Interviewer: The target is the fatty acid kinase subunit A-like middle domain-containing protein from [Ruminococcus] lactaris: MGIQSIDAEDDQFAYRYDTQLLIERRDRDLDEDEISDYITEHFEGNSLIAAGDEDLIKIHFHTNEPWKILEYCSSVGEIFDIVVEDMIRQSNGLQG

The starting antibody Fv, with each chain numbered sequentially, is: VH: EVQLLESGGGLVQPGGSLRLSCAASGLTSKYYLMTWVRQAPGKGLEWVSGIETKGDYTYYADSVKGRFTISRDNSKNTLYLQMNSLRAEDTAVYYCAKGRVNSVSKMYWGQGTLVTVSS VL: DIQMTQSPSSLSASVGDRVTITCRSSQGIDMFLAWYQQKPEKAPQSLIYAASYRASGVPSRFSGSGSGTDFTLTISNLQPEDFATYYCQQLNSYPRTFGGGTKVEIK

Designer: All structures and binding changes here are computed predictions, not measurements.

Interviewer: What's the verdict on heavy Y31N/K106S?

Designer: Unfavourable, with weaker predicted binding. In CDR-H1, asparagine hydrogen-bonds to target E41 but loses tyrosine's packing on target D37, and neighbouring heavy K30 loses its salt bridge to E41. Heavy 106 makes no lasting contact either way, so the missing ring is the likelier cause.

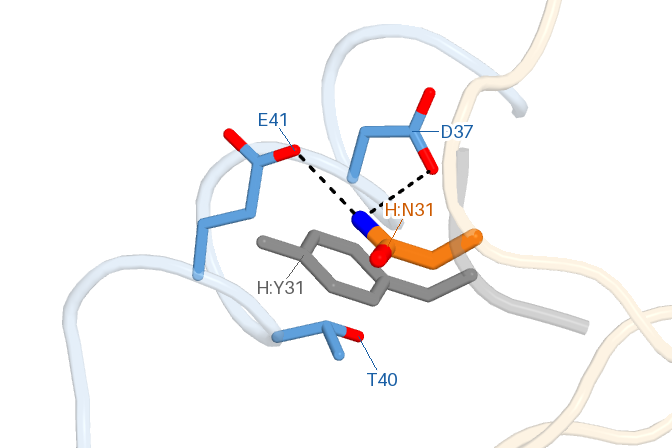
Heavy Y31N beside target D37, T40 and E41, with the old side chain gray, the new one orange and the target blue. Throughout, dashed lines are the polar contacts of just the one model drawn; only those that persist from model to model count as bonds in the text.

Interviewer: Is the interaction likely to be reinforced by heavy R100F with light M31R?

Designer: No, it is likely badly undermined, with no reliable placement on the target. Phenylalanine in CDR-H3 cannot replace arginine's salt bridge to target D33 or hydrogen bond to S36. The CDR-L1 methionine that lay against target I49 and H60 also goes, so either could be responsible.

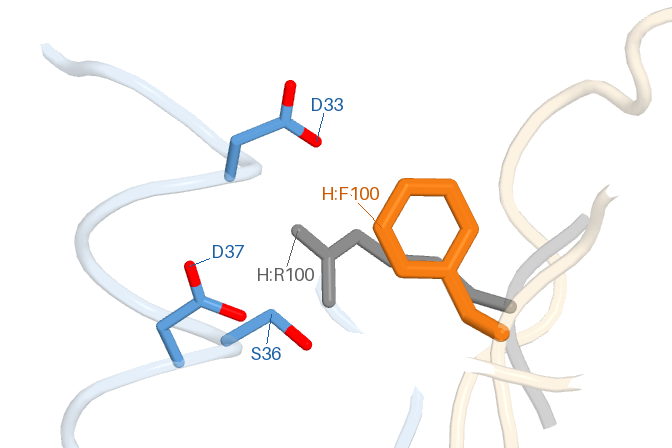
Heavy R100F overlaid on the earlier pose, near target D33, S36 and D37.

Interviewer: Does heavy Y31K with light D30N make the association less stable?

Designer: Yes, far less stable in the prediction, which finds no convincing pose. Lysine might seem suited to target D37 and E41, but it lacks the ring that covered them. The pair also changes the light-chain aspartate that hydrogen-bonded to target H60.

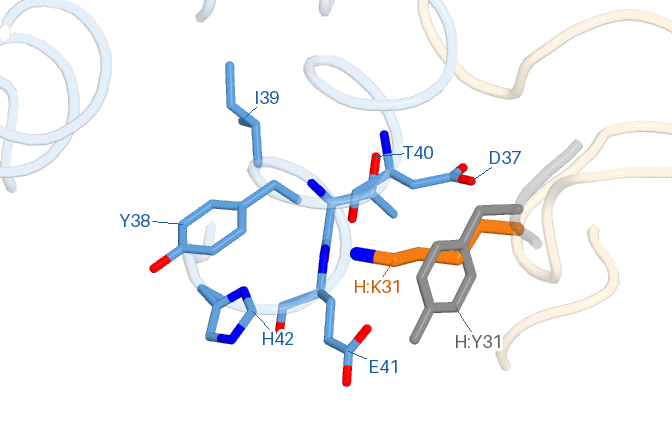
Heavy Y31K overlaid on the earlier pose, near target D37, T40 and E41.

Interviewer: Does heavy R100K with light Y49D/A50I improve complementarity?

Designer: No, predicted binding is about unchanged. In a shifted pose, lysine forms salt bridges with target E32 and D33, and isoleucine reaches target I49 and K58. Aspartate, though, gives up the framework tyrosine's hydrogen bonds to target E32 and G52. Gains and losses may cancel.

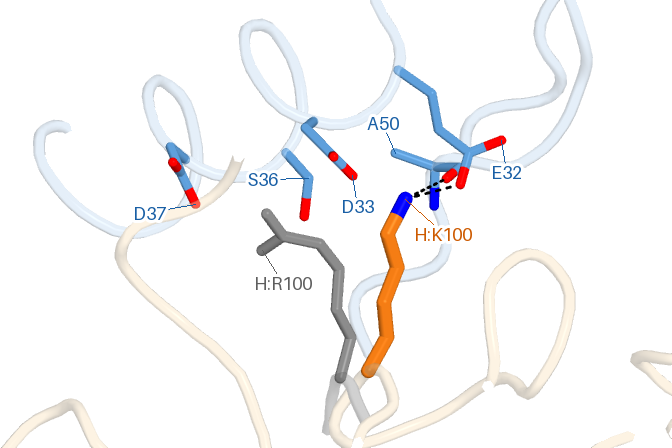
Heavy R100K near target E32, D33 and S36.

Interviewer: Is heavy S29R/Y31L likely to be harmful?

Designer: Yes, likely very harmful. Arginine loses serine's contact with target D33, while leucine keeps target T40 and E41 but lets go of D37. The binder shifts, and heavy T28 and K30 lose their polar contacts, suggesting that CDR-H1 grips this helix as a unit.

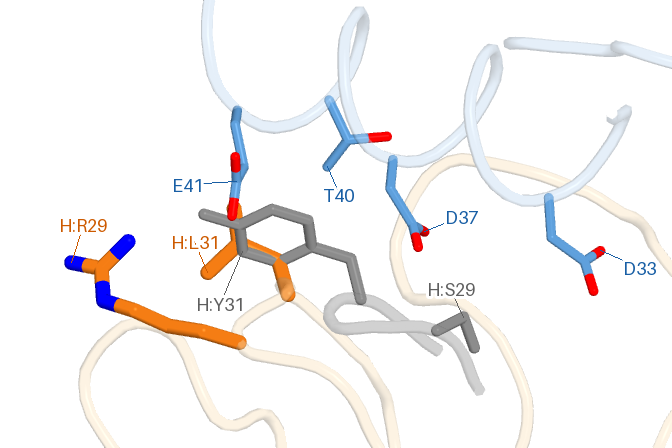
Heavy S29R/Y31L near target D33, D37, T40 and E41.

Interviewer: What's the verdict on heavy K30R with light M31E/Y53F?

Designer: Favourable: predicted binding improves, and this becomes the best design so far. Arginine preserves lysine's bonds to target D37 and E41. Glutamate trades methionine's packing for a salt bridge with target K58, and the CDR-L2 phenylalanine adds K58 to its contacts with target A51 and G52. Engaging K58 plausibly helps, though no substitution is isolated.

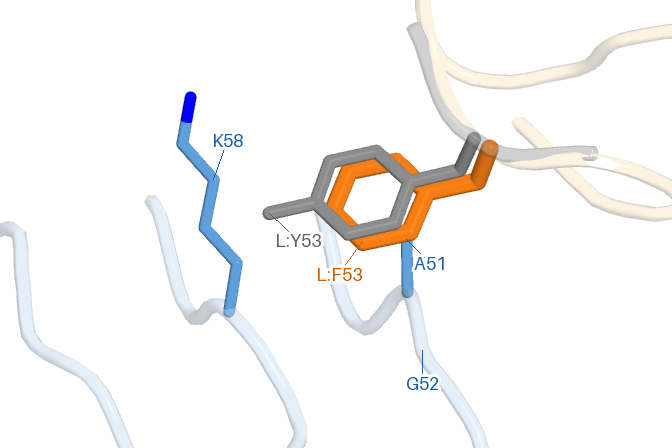
Light Y53F near target A51, G52 and K58.

Interviewer: Is that design's interaction likely to be reinforced by heavy T28I/R30N with light Y49F?

Designer: No, likely severely undermined, with no dependable pose. The substitutions remove the hydroxyl bonding to target D33, the charge pairing with target E41 and the tyrosine hydroxyl near target E32. Losing these partners for acidic residues together may be too much.

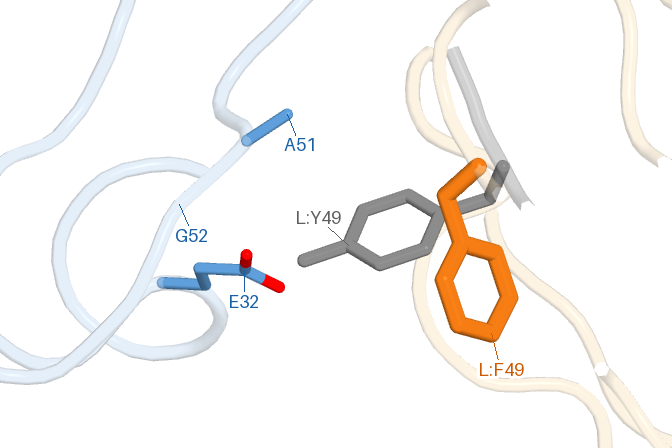
Light Y49F overlaid on the earlier pose, near target E32, A51 and G52.

Interviewer: Does heavy S29K/S103Y make the association less stable?

Designer: Yes, it is predicted to be much less stable. Lysine loses touch with target D33. In CDR-H3, serine hydrogen-bonded to the backbone of target L48, whereas tyrosine only grazes that stretch. The pose moves, perhaps because both sites favour small residues.

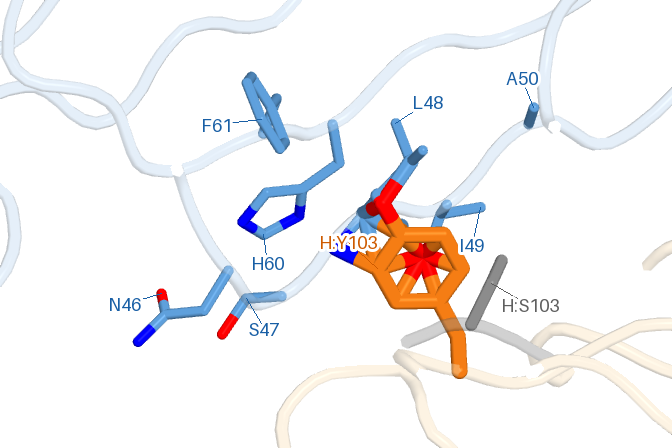
Heavy S103Y near target L48, I49 and A50.

Interviewer: Does heavy K54I/R100D/V104P improve complementarity?

Designer: No, modelled binding worsens. Isoleucine drops the CDR-H2 hydrogen bond to target T40's backbone. Aspartate loses arginine's salt bridges to target E32 and D33, and probably repels them. Proline does settle against target I49 as the pose shifts, but its own effect is hidden here.

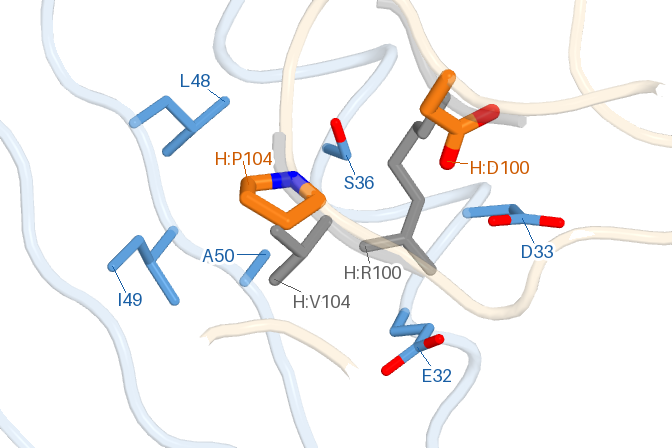
Heavy R100D/V104P near target E32, D33, L48 and I49.

Interviewer: Is heavy T28N likely to be harmful?

Designer: No, likely neutral. Threonine's hydrogen bond to target D33 gives way to glancing contact with D33 and D37, so that bond seems dispensable. Threonine stays.

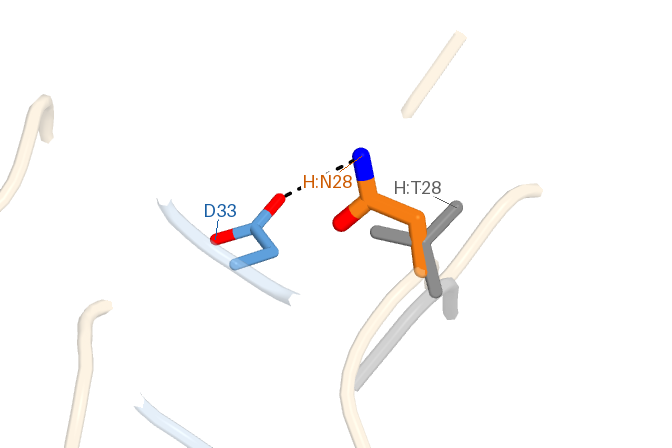
Heavy T28N near target D33.

Interviewer: What's the verdict on heavy S103I?

Designer: Unfavourable, with binding expected to weaken. Isoleucine spreads over target S47, L48 and I49 but sacrifices the hydrogen bond to L48's backbone, and light F32 loses contact with L48. Extra hydrophobic surface apparently doesn't compensate.

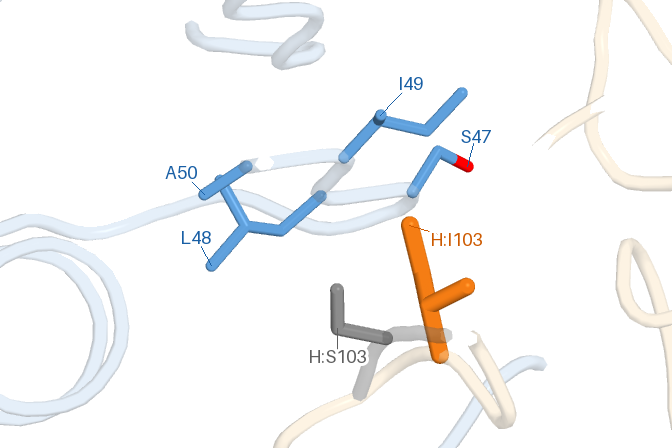
Heavy S103I near target S47, L48 and I49.

Interviewer: Is the interaction likely to be reinforced by heavy R100H with light F32L/Y49L?

Designer: No, likely greatly undermined. The binder shifts, and histidine hydrogen-bonds to target D37 but forfeits both of arginine's salt bridges. Light L32 leaves the target S47–I49 stretch, and light L49 keeps only target A51. The leucines probably lack the rings' reach, and neither side chain can hydrogen-bond.

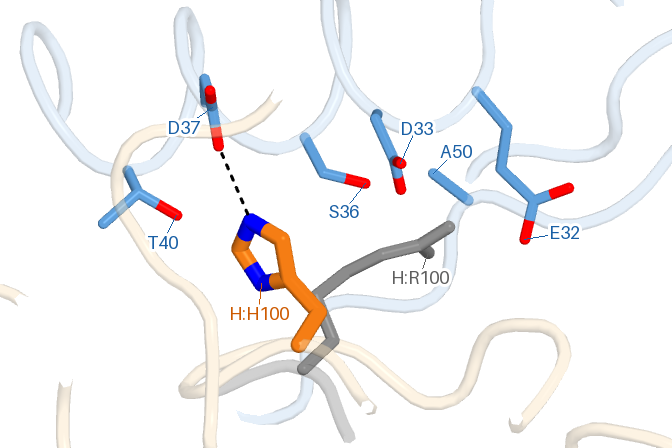
Heavy R100H near target E32, D33, S36 and D37.

Interviewer: Does heavy Y31P/S103T make the association less stable?

Designer: Yes, predicted stability falls sharply. Threonine retains serine's bond to target L48, so suspicion falls on proline, which has no backbone NH and restricts the loop. Heavy 31 loses its contacts, the pose moves, and heavy R30 releases target D37 and E41.

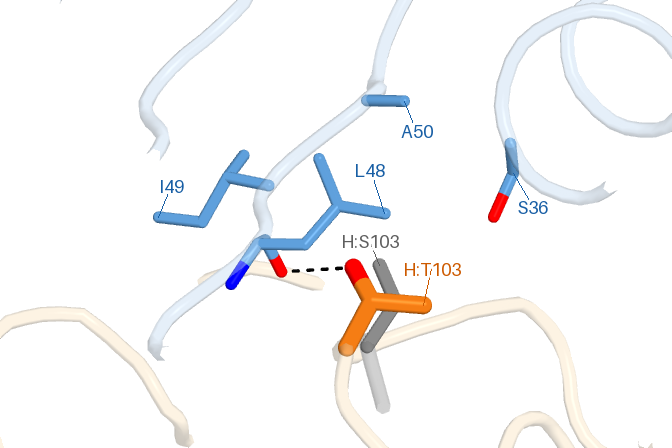
Heavy S103T near target L48, I49 and A50.

Interviewer: Does heavy V104P alone improve complementarity?

Designer: Yes, predicted binding improves, giving a new best design so far. Valine only brushed target L48 and I49; proline rests against I49 and may stiffen CDR-H3. As the pose adjusts, backbone bonds to target L48 and T40 give way to hydrogen bonds from heavy Y31, N102 and S103 to target E41, T40 and S36, respectively. The earlier candidate with this proline therefore probably suffered from K54I, R100D or both.

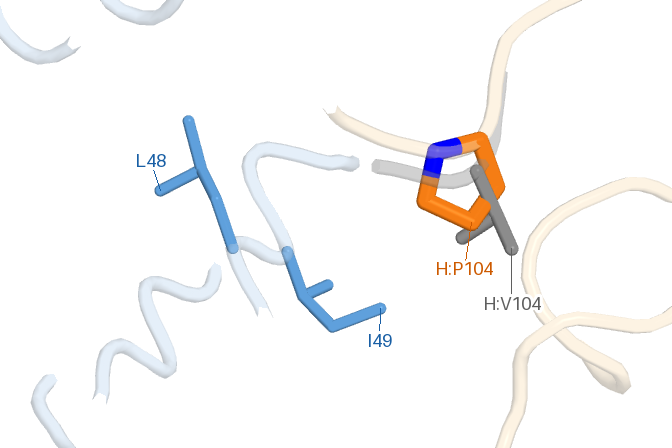
Heavy V104P near target L48 and I49.

Interviewer: Is heavy S29Y with light Y49R likely to be harmful?

Designer: Yes, likely very harmful. Serine's hydrogen bond, now to target D37, is replaced by tyrosine packing on D33. Arginine gains a salt bridge to target E32 but loses the ring's packing on E32 and A51. Heavy R30 and Y31 also shed contacts in the shifted pose, which may outweigh the new charge pair.

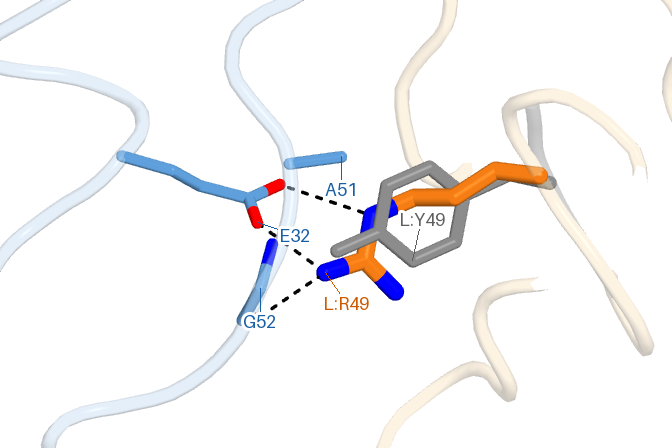
Light Y49R near target E32, A51 and G52.

Interviewer: What's the verdict on heavy E52D with light Y94L?

Designer: Favourable: binding is predicted to improve, and this candidate becomes the best design so far. Neither original residue held the target, nor does the aspartate. The CDR-L3 leucine, however, meets target I3, and the pose adjusts so that heavy V101 joins it and heavy Y57 reaches target G2. This hydrophobic patch may explain the gain, though the aspartate could contribute indirectly.

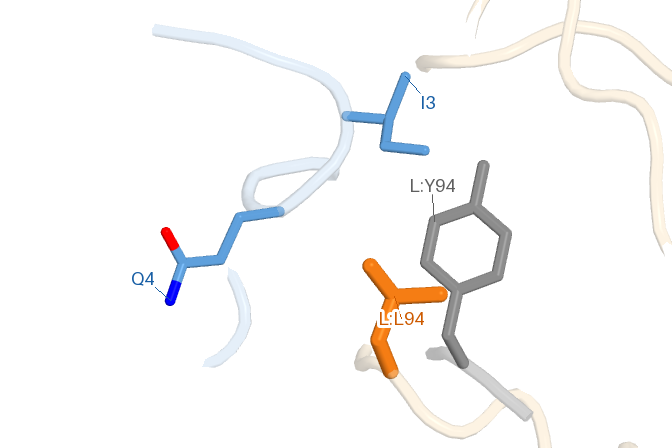
Light Y94L near target I3 and Q4.

Interviewer: Is the interaction likely to be reinforced by heavy R30K with light Q27M?

Designer: No, likely left as is. Arginine forms salt bridges with target E34, D37 and E41; lysine keeps only the last, plus the packing and backbone bond at D37. Light 27 makes no lasting contact either way. Either positive residue seems adequate at heavy 30, and neither substitution is kept.

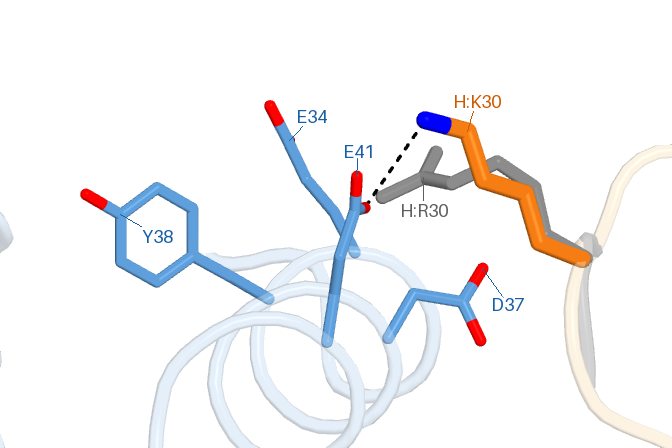
Heavy R30K near target E34, D37 and E41.

Interviewer: Does heavy S29W/Y59H with light L91F make the association less stable?

Designer: Yes, much less stable by prediction, with no trustworthy pose. Tryptophan adds bulk beside target D33, and histidine replaces a CDR-H2 tyrosine that lay against target I3 and hydrogen-bonded to its backbone. Light L91 had no steady contact. The three effects can't be separated.

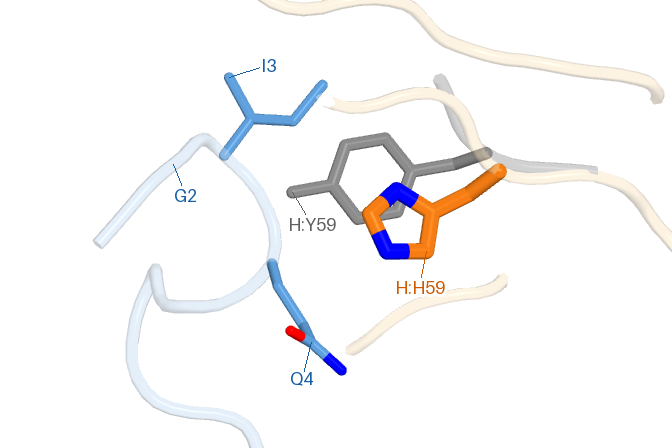
Heavy Y59H overlaid on the earlier pose, near target G2, I3 and Q4.

Interviewer: Which design comes out best overall?

Designer: The one carrying heavy K30R/E52D/V104P and light M31E/Y53F/Y94L, predicted to bind far better than the start: VH: EVQLLESGGGLVQPGGSLRLSCAASGLTSRYYLMTWVRQAPGKGLEWVSGIDTKGDYTYYADSVKGRFTISRDNSKNTLYLQMNSLRAEDTAVYYCAKGRVNSPSKMYWGQGTLVTVSS VL: DIQMTQSPSSLSASVGDRVTITCRSSQGIDEFLAWYQQKPEKAPQSLIYAASFRASGVPSRFSGSGSGTDFTLTISNLQPEDFATYYCQQLNSLPRTFGGGTKVEIK

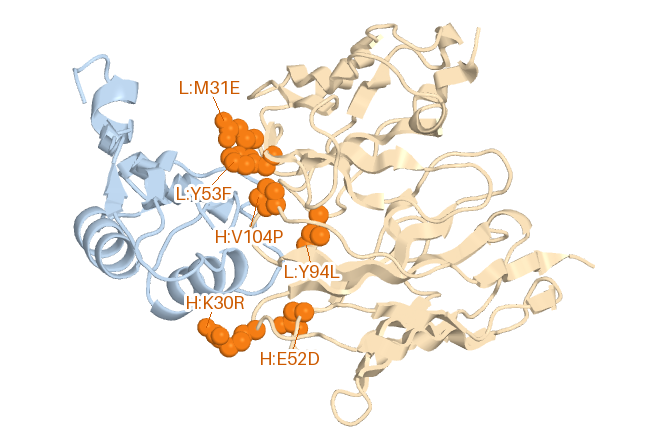
The final complex, with the target pale blue, the binder pale orange and side chains that differ from the start as orange spheres.

Interviewer: What does this target want from a binder?

Designer: Along its acidic helix, from E32 to E41, the predictions favour positive residues at heavy 30 and 100, tyrosine at heavy 31 and a small serine at heavy 29. Around target S47–G52, they favour aromatic rings at light 32, 49 and 53, proline at heavy 104 and a small polar residue at heavy 103. Target K58 suits glutamate at light 31, while target I3 suits hydrophobic partners such as light L94 and heavy Y59 and V101.

They argue against bulk at heavy 29 or 103, removing the positive charge at heavy 100, and replacing heavy Y31, even with lysine. Most of these preferences are inferred from combined substitutions; the clearest single results favour proline over valine at heavy 104 and serine over isoleucine at heavy 103.